Student: The target is a bacterial ATPase, possibly a single domain of it, and the binder is a 77-residue minibinder. Here are the two sequences I'm starting from.

Target sequence: MKRESWRGSEQWPGHDDGENPNSPYYEKRKYPEPTVCSDCGLVYHKGHWANSQIAPPHSSKEKCPACRRVADRNPGGVVILQGKYLNAHESEILNVAKNQEKLANEHRPLQRIMWTKNNADALEIAVTNFHLARRIGEAIHHAHKGEFEVKYSEGDRFARVYWRREA

Starting binder, the first reference: MSYLARIAKQQLYRNENYSDKKAKKILKVLEKIFKKLKSKEAKKEVFLFMSELLQNTSIKISPKEMIKLLKKKAKEQ

Predicted structure:
Amino acid sequence: MKRESWRGSEQWPGHDDGENPNSPYYEKRKYPEPTVCSDCGLVYHKGHWANSQIAPPHSSKEKCPACRRVADRNPGGVVILQGKYLNAHESEILNVAKNQEKLANEHRPLQRIMWTKNNADALEIAVTNFHLARRIGEAIHHAHKGEFEVKYSEGDRFARVYWRREA
Amino acid sequence: MSYLARIAKQQLYRNENYSDKKAKKILKVLEKIFKKLKSKEAKKEVFLFMSELLQNTSIKISPKEMIKLLKKKAKEQ
């Protein structure tokens, strides 16, 4: 396994964890339809997890791949925000991140923010999917400028996204 | 390889403080710990403990120290 940054690419399969055989969250078998996520209420229907369905009472229950990542504390990406500008603009920057999650959620409901936490000199946003991590960094850079960099972990579909602005 | 071991491998190998050799050493110890633990819950507790340490970018933990901490956590289970 190589640890060097690898250029992230839109050429990677766009499949969510449940549909990606290389993910530890791959769903090898189909669930009964409907199955409802025990943690977040997404409904497994037509082979996909969706938030536009309401499951009948007594539906089967499973934990969807996104909630499994939360339970395992296993992000698909992290966004690391630093700098003095952040201290004065934290809620604006977090709102940019939340908007990216909202936009992704319409068609990719397994792409979510898992947590935010302050860690010494950084604000960290953990997300389930590395594409969402990249888009959050891009959106913050677009709205607030600063310095922006993405480092990919080759082979495990993970990204660290760095953003910094001092003034 | 168990579900938790697959995730642990990903977290260890993506950690910026460990070479592949160091990550492999820790993973082998963790797999032995998982085989000794009797319950799924105990394995998860040891895994989550390691995961939190790996994700704390303020602390650099040597492979030897990580192994010591994992063994101690496993005994507490």
């Amino acid at each position: 396994m190589k640890r060097e940054s690898w250029r992230g690419s839109e050429q990677w399969p766009g499949h969510d964890d449940g549909e990606n055989p290389n993910s530890p969250y791959y769903e090898k078998r189909k669930y009964p339809e409907p199955t409802v996520c025990s943690d977040c209420g997404l409904v497994y229907h037509k082979g996909h997890w969706a938030n536009s369905q309401i499951a009948p009472p007594h539906s089967s229950k499973e934990k969807c791949p996104a909630c499994r990542r939360v339970a395992d504390r296993n992000p698909g990406g992290v966004v690391i925000l630093q700098g003095k500008y952040l201290n004065a603009h934290e809620s604006e920057i977090l709102n940019v991140a939340k908007n990216q999650e909202k936009l992704a959620n319409e068609h990719r409901p397994l792409q979510r923010i898992m947590w935010t936490k302050n860690n010494a000199d950084a604000l960290e946003i953990a997300v389930t999917n590395f594409h969402l991590a990249r888009r959050i960094g891009e959106a913050i850079h677009h709205a607030h400028k600063g310095e922006f960099e993405v480092k990919y972990s080759e082979g495990d579909r993970f990204a660290r996204v760095y953003w910094r602005r001092e003034a | 390889m168990s579900y938790l071991a697959r995730i642990a491998k990903q977290q260890l190998y993506r950690n910026e403080n460990y070479s592949d050799k160091k990550a492999k050493k820790i993973l082998k110890v963790l797999e032995k710990i998982f085989k000794k633990l009797k319950s799924k819950e105990a394995k998860k507790e040891v895994f989550l403990f390691m995961s939190e340490l790996l994700q704390n970018t303020s602390i650099k933990i040597s492979p030897k120290e990580m192994i010591k901490l994992l063994k101690k956590k496993a005994k507490e289970q």

Tutor: Keep in mind that the structures and the binding effects we discuss are all computed, not measured, and only experiments could confirm them.

Student: Take Met50Phe/Thr57Glu first, with position 50 in helix 3 of the binder and position 57 in a loop. Is this double mutant worth pursuing for binding?

Tutor: Not for binding; it's predicted to be about unchanged, so the reference stays as it is. Residue 50 has no steady target contact as Met or as Phe. Thr57 hydrogen-bonds to the target's Asn119, whereas Glu57 forms a salt bridge with the target's Arg160. Meanwhile, the binder's Glu16 loses its own contacts with Arg160 and Tyr162, and Gln11 loses a hydrogen bond to the backbone of Arg73. The new charge pair may simply be offset by those losses.

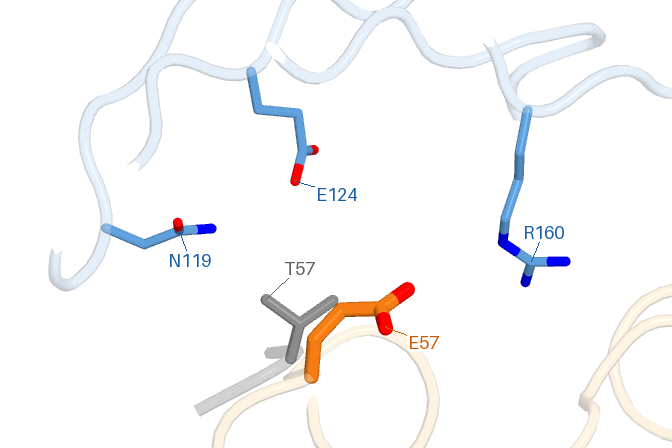
Thr57Glu, with the old side chain in gray, the new one in orange and the target's Asn119, Glu124 and Arg160 in blue. Each close-up shows one of several predicted models, with close polar atoms joined by dashes; the text follows the consensus of the predictions, so the two can differ.

Student: Next is Leu12Gly, in helix 1. What's the binding outcome?

Tutor: A large reduction, according to the predictions, so the reference is kept. Leu12 has no steady contact with the target, so no lost contact explains this. With Gly12, the model can't place the binder reliably on the target at all. The likely reason lies within the binder: glycine removes a greasy side chain and makes a helix more flexible, so helix 1 may no longer hold its shape.

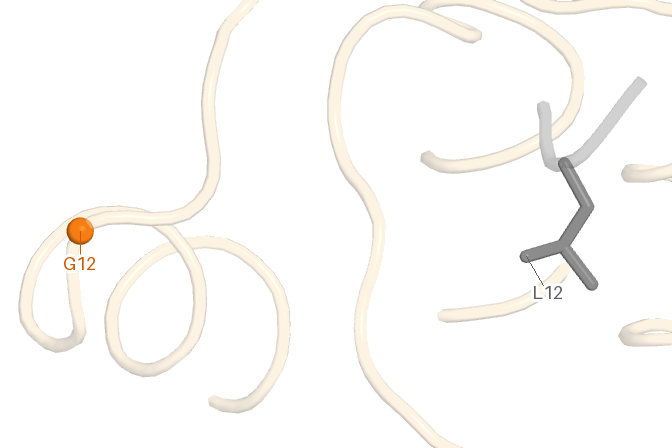
Leu12Gly, with the mutant laid onto the earlier design's pose; no target residue is close enough to be drawn.

Student: Now Ser58Leu, in the loop after helix 3. In which direction does it push binding?

Tutor: Upward, by a plain margin in the predictions, and Leu58 is carried into the new reference. Ser58 only grazes the target's Asn119 and Ala120. Leu58 instead rests against Ile80 and Gln82, on a strand of the target. A larger, greasy side chain probably suits the surface beside Ile80 better than a small polar one. The surroundings shift too: Glu16 gains a salt bridge with the target's Lys151, while Tyr3 and Ile7 lose contact with Tyr25.

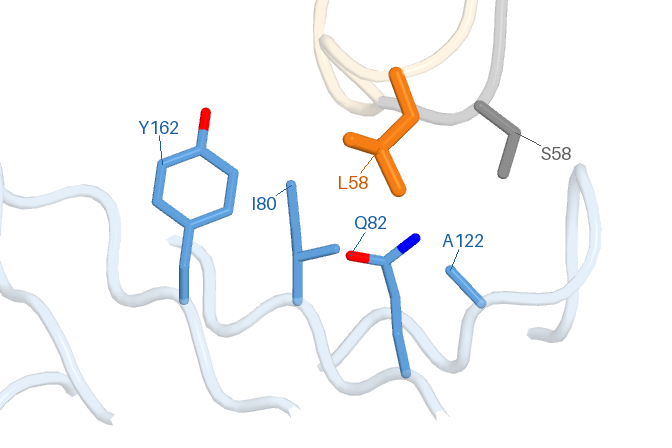
Ser58Leu, with the old binder laid onto the new pose and the target's Ile80, Gln82, Ala122 and Tyr162 drawn.

Student: With Leu58 in place, consider Ile7Gly, back in helix 1. Does it favour or disfavour binding to the target?

Tutor: It strongly disfavours binding, as predicted, and the reference doesn't change. Ile7 sits against the target's Pro24 and Asn74, which both lie in loops. Gly7 has no side chain to put there, and no steady target contact remains at this position. The loss of that hydrophobic contact is the likeliest cause, though added flexibility in the helix could contribute.

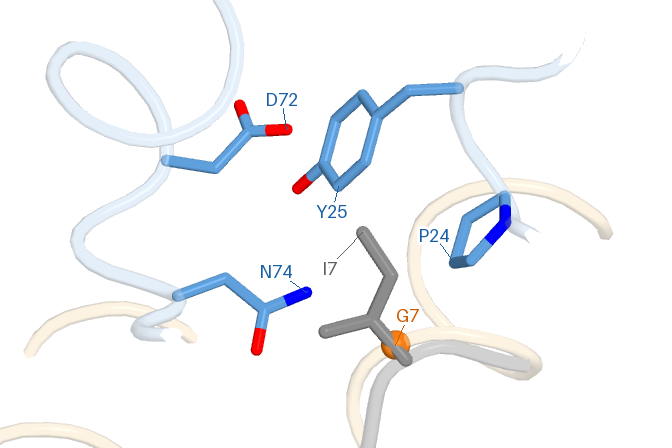
Ile7Gly, with the target's Pro24, Tyr25, Asp72 and Asn74 drawn.

Student: Arg14Glu reverses a charge in helix 1. Is the mutant worth pursuing for binding?

Tutor: No, it's predicted to bind far worse, and Arg14 stays. In the reference, Arg14 hydrogen-bonds to the backbone of the target's Pro75 and lies along Phe158. It also sits near Arg160, a like charge, so you might expect glutamate to help. Yet with Glu14 the model finds no trustworthy placement for the binder. Glutamate is shorter than arginine and carries the opposite charge, so it probably can't replace what Arg14 does here.

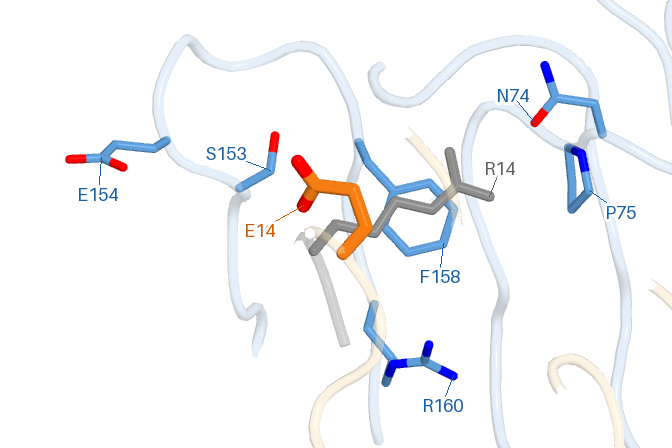
Arg14Glu, with the target's Asn74, Pro75, Ser153, Glu154, Phe158 and Arg160 drawn.

Student: Glu16Asp/Leu58Ile makes two conservative changes, both in loops. What's the binding outcome?

Tutor: A large predicted reduction, so neither mutation is kept. Asp16 still meets the target: it keeps the hydrogen bond to Tyr162 and trades a salt bridge with Lys151 for one with Arg160. Ile58, however, leaves Ile80 and Gln82 and touches Asn119 instead. Neighbouring contacts from Gln55, Asn56 and Thr57 disappear as well. Losing the greasy contact at position 58 may matter, but the two mutations come together, so the blame can't be assigned.

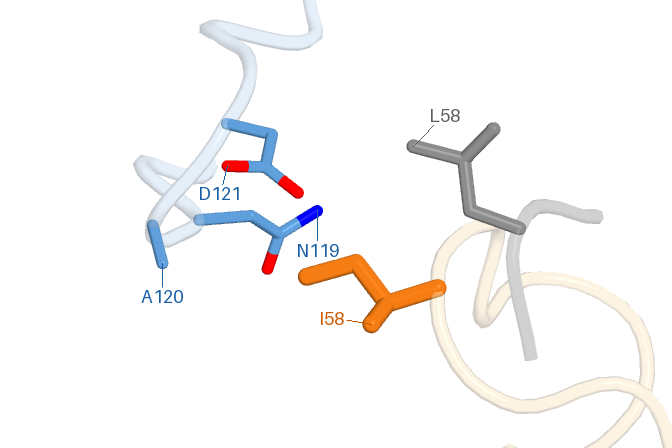
Leu58Ile, with the old binder laid onto the new pose and the target's Asn119, Ala120 and Asp121 drawn.

Student: Gln55Asn shortens a side chain near the end of helix 3 and keeps its amide. In which direction does it push binding?

Tutor: Upward, a plain predicted improvement, so the reference now carries Asn55 and Leu58. Gln55 touches the target's Pro75, and its backbone hydrogen-bonds to Arg160. Asn55 keeps the Pro75 contact, adds one with Trp115, and its side chain hydrogen-bonds to the backbone of Arg73. The shorter amide probably fits this spot better. Some contacts nearby are lost, including Asn56's hydrogen bond to the backbone of Asn119, so the gain isn't a matter of simply adding contacts.

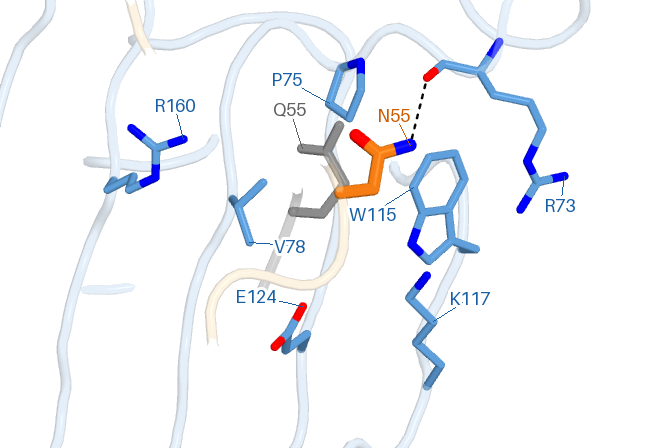
Gln55Asn, with the target's Arg73, Pro75, Val78, Trp115, Lys117, Glu124 and Arg160 drawn.

Student: Thr57Glu returns, this time paired with Gln10His in helix 1. Does Gln10His/Thr57Glu favour or disfavour binding?

Tutor: It favours binding, with a plain predicted gain, and both mutations join the reference. His10 keeps Gln10's contact with the target's Pro24 and adds a hydrogen bond to Asp156. Thr57 touches Ile80 and hydrogen-bonds to Glu124, while Glu57 lies along Val78 and Ile80 and forms a salt bridge with Arg160. Both new side chains offer chemistry that suits a charged partner, which may be why the pair helps. Which one matters more is unknown. Thr57Glu gave no gain alongside Met50Phe, but the reference was different then.

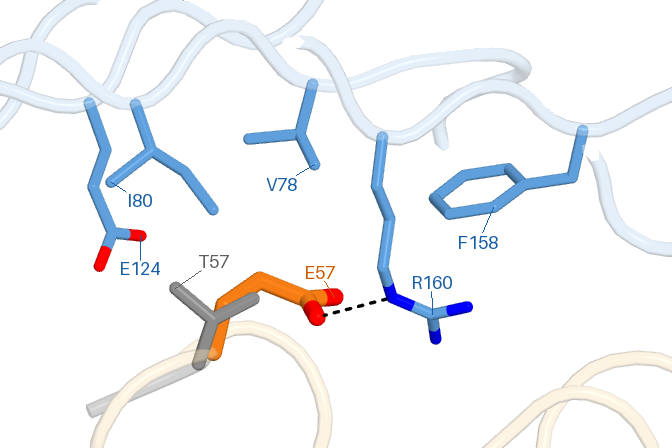
Thr57Glu, with the target's Val78, Ile80, Glu124, Phe158 and Arg160 drawn.

Student: So the reference now has His10, Asn55, Glu57 and Leu58. Is Glu16Phe/Asn55Phe, with two aromatic residues, worth pursuing for binding?

Tutor: No, it's predicted to bind far worse, and the reference stands. Phe16 still touches the target's Arg160 but gives up Glu16's salt bridge with it. Phe55 loses Asn55's hydrogen bond to the backbone of Arg73 and moves from Trp115 to Pro75 and Phe158. Asn56 also loses a hydrogen bond to Lys117. Phenylalanine is bulky and can't replace those polar interactions, but the pair doesn't show which position does the damage.

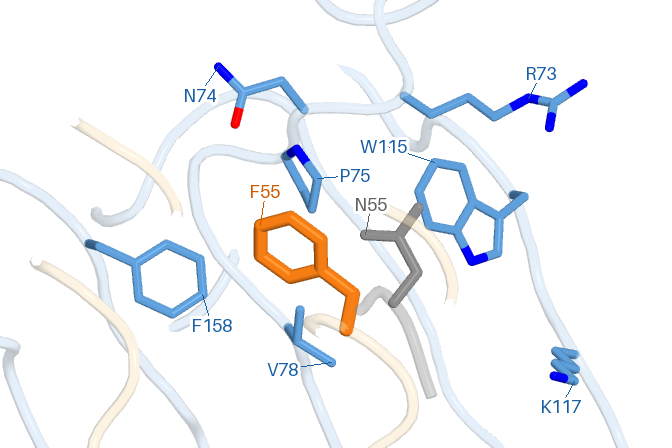
Asn55Phe, with the target's Arg73, Asn74, Pro75, Val78, Trp115, Lys117 and Phe158 drawn.

Student: Glu52Pro puts a proline inside helix 3. What's the binding outcome?

Tutor: A large reduction in the predictions, so Glu52 remains. Glu52 forms a salt bridge with the target's Arg73, and Pro52 has no steady target contact. Proline also tends to disrupt helices, so the mutation probably costs both a charge pair and some of the helix's stability. The predictions can't separate the two effects.

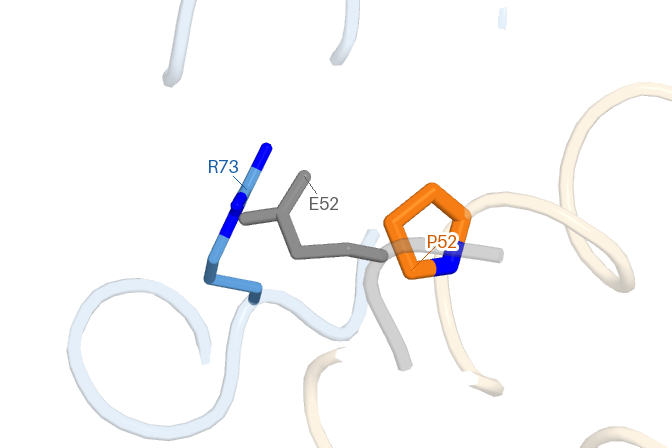
Glu52Pro, with the target's Arg73 drawn.

Student: Glu57Met swaps a charge for a greasy side chain of similar length. In which direction does it push binding?

Tutor: Downward, by a plain predicted margin, so Glu57 is kept. Met57 still touches the target's Val78, Ile80 and Arg160, and even adds Phe158. What it lacks is the salt bridge with Arg160, which is the likeliest reason for the loss. Two contacts elsewhere also go: Arg14's salt bridge with Asp156 and Asn56's hydrogen bond to Lys117.

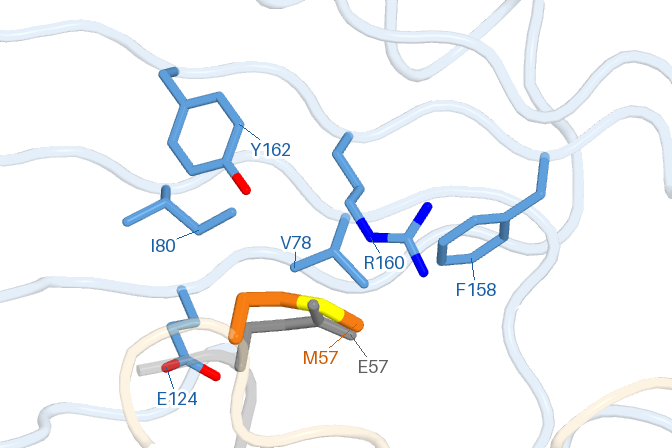
Glu57Met, with the target's Val78, Ile80, Glu124, Phe158, Arg160 and Tyr162 drawn.

Student: Arg6Gln removes a positive charge from helix 1. Does it favour or disfavour binding?

Tutor: It does neither; the prediction is about the same, and the reference keeps Arg6. Arg6 has only a marginal contact with the target's Pro24, and Gln6 has no steady one. With so little at stake, a neutral result makes sense. The model also drops His10's hydrogen bond to Asp156 and Ser51's to the backbone of Asp72, with no clear predicted penalty.

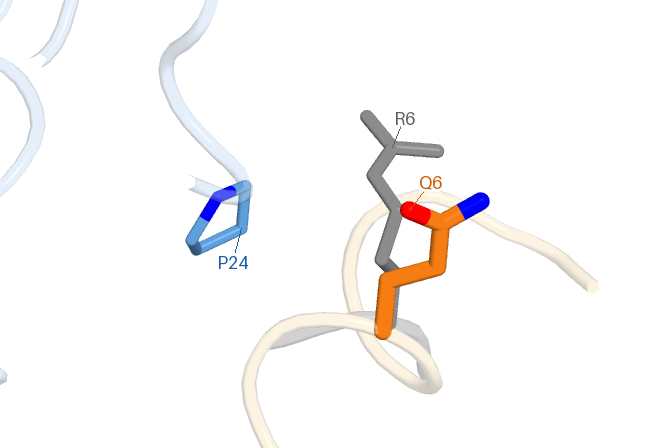
Arg6Gln, with the target's Pro24 drawn.

Student: Tyr3Phe/Arg14Phe changes two positions in helix 1. Is the mutant worth pursuing for binding?

Tutor: No, it's predicted to bind far worse, and both original residues stay. Tyr3 hydrogen-bonds to the target's Asp72, which phenylalanine, having no hydroxyl, can't do. Arg14 does more: it hydrogen-bonds to Asn74 and to the backbone of Pro75, and forms a salt bridge with Asp156. Phe14 has no charge or polar group to replace any of that. The model places the mutant nowhere with confidence, and the two effects can't be separated.

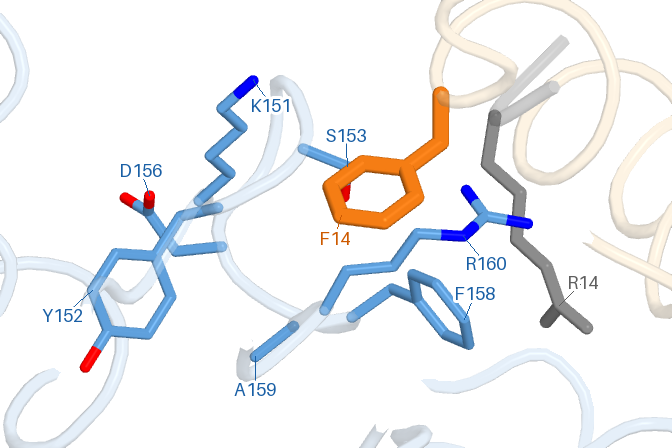
Arg14Phe, with the target's Lys151, Tyr152, Ser153, Asp156, Phe158, Ala159 and Arg160 drawn.

Student: Tyr3Phe comes up again, now with Gln11Tyr in the same helix. What's the binding outcome of Tyr3Phe/Gln11Tyr?

Tutor: A large predicted reduction, so the reference doesn't move. Tyr3 would again lose its hydrogen bond to the target's Asp72. Gln11 rests against Asn74, and tyrosine is much bulkier, so it may not fit there. Once more the model offers no dependable pose. Tyr3Phe is common to both failed pairs, which raises suspicion, but neither pair tests it alone.

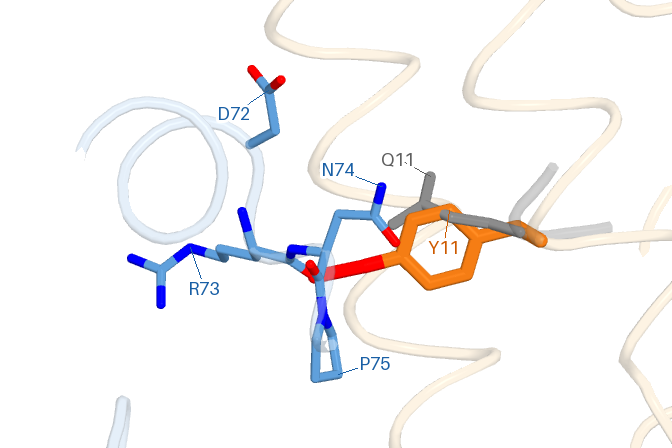
Gln11Tyr, with the target's Asp72, Arg73, Asn74 and Pro75 drawn.

Student: Glu16Leu tests the loop after helix 1 by itself. In which direction does it push binding?

Tutor: Nowhere much; it's predicted to stay about level, and Glu16 is kept. Glu16 touches the target's Arg160 and forms a salt bridge with it. Leu16 keeps the touch but not the salt bridge. Arg160 also pairs with Glu57, which may be why losing one of its two acidic partners costs little.

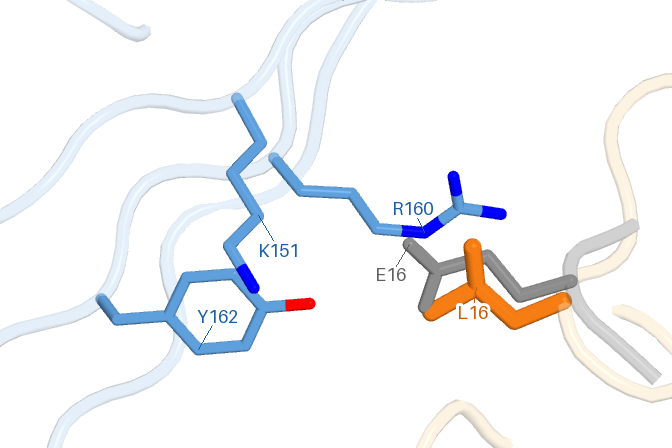
Glu16Leu, with the target's Lys151, Arg160 and Tyr162 drawn.

Student: And Glu16Gln, which keeps the shape but drops the charge: does it favour or disfavour binding?

Tutor: Neither; binding is again predicted to be about the same, with no change to the reference. Gln16 still touches the target's Arg160 and swaps the salt bridge for a hydrogen bond to Tyr162. Together with Glu16Leu, this suggests that a charge at position 16 isn't essential while the rest of the interface is in place.

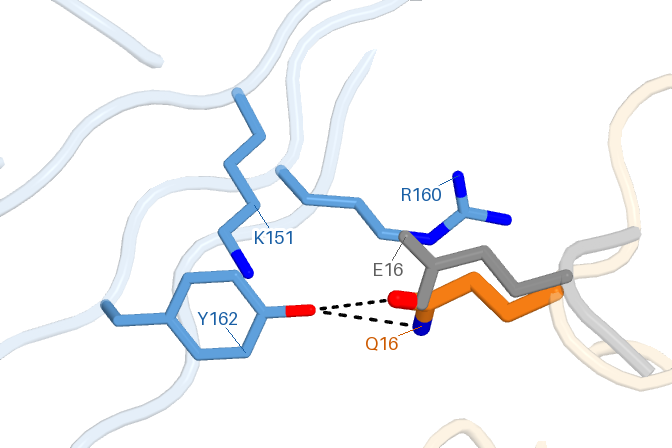
Glu16Gln, with the target's Lys151, Arg160 and Tyr162 drawn.

Student: Is His10Met/Glu57Leu, which makes both positions greasy, worth pursuing for binding?

Tutor: No, it's predicted to bind worse, by a plain margin, so His10 and Glu57 stay. Met10 keeps contact with the target's Pro24 but loses the hydrogen bond to Asp156. Leu57 keeps only Ile80 and loses the salt bridge with Arg160. Giving up polar partners on both sides probably hurts. Glu57Met points the same way for position 57, but His10's share remains open.

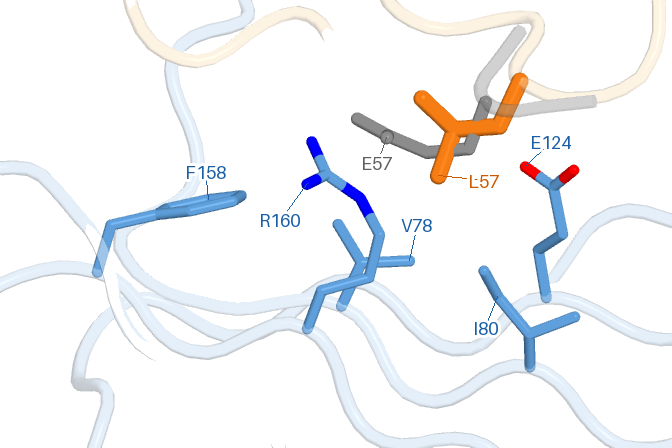
Glu57Leu, with the target's Val78, Ile80, Glu124, Phe158 and Arg160 drawn.

Student: Ser51Gln puts a longer polar side chain on helix 3. What's the binding outcome?

Tutor: No meaningful shift is predicted, so Ser51 is retained. Ser51 hydrogen-bonds to the backbone of the target's Asp72. Gln51 does the same and also reaches the backbone of Arg73, and a few extra backbone contacts appear at Asn55 and Glu57. The contacts don't explain why these additions bring no gain.

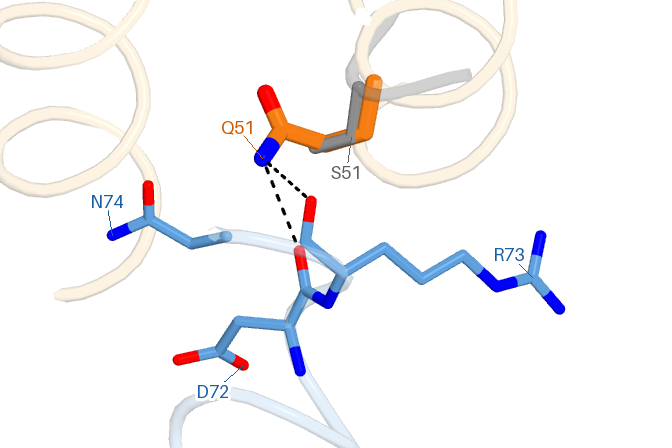
Ser51Gln, with the target's Asp72, Arg73 and Asn74 drawn.

Student: Which design comes out best overall?

Tutor: The current reference, Gln10His/Gln55Asn/Thr57Glu/Ser58Leu, which is predicted to bind far better than the starting design.

Best design: MSYLARIAKHQLYRNENYSDKKAKKILKVLEKIFKKLKSKEAKKEVFLFMSELLNNELIKISPKEMIKLLKKKAKEQ

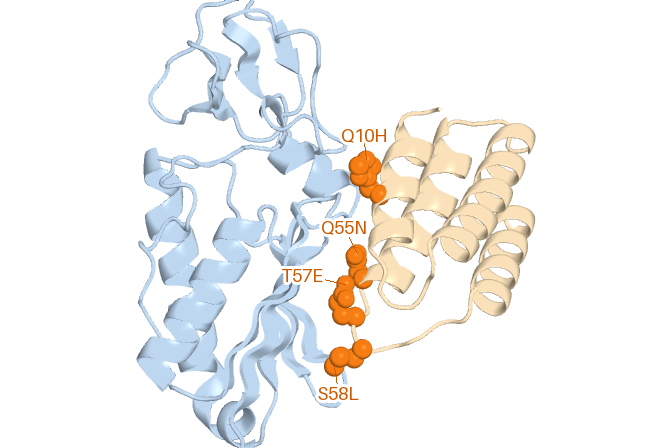
The whole complex, with the target in pale blue, the binder in pale orange and the side chains that differ from the start as orange spheres.

Student: What does this target want from a binder, then?

Tutor: The predictions favor a binder that matches the target's charges and fills its greasy patches. On helix 1, position 7 needs a hydrophobic side chain against Pro24 and Asn74, and glycine is heavily penalised. Position 14 wants arginine, which reaches Asn74, Pro75 and Asp156; glutamate fails there on its own. Tyr3, beside Asp72, and Gln11, beside Asn74, are best left alone, though they were changed only in pairs. Position 12 needs its leucine despite having no target contact, a reminder that the binder's own fold counts too.

Around the end of helix 3, position 52 favors glutamate facing Arg73, and proline should be avoided. Position 55 favors the short amide of asparagine over glutamine; phenylalanine looks risky, but was tried only alongside a change at 16. Position 57 favors glutamate, which pairs with Arg160, over methionine. Position 58 favors leucine against Ile80 over serine, while isoleucine is doubtful, having been tried only with Glu16Asp. Histidine at position 10, near Asp156, looks useful, but its effect was never isolated.

Positions 6, 16 and 51 tolerate the single changes tried, so they offer room to adjust other properties. Finally, don't just count contacts: Ser51Gln adds several without a predicted gain, and Glu57Met keeps its greasy ones and still loses.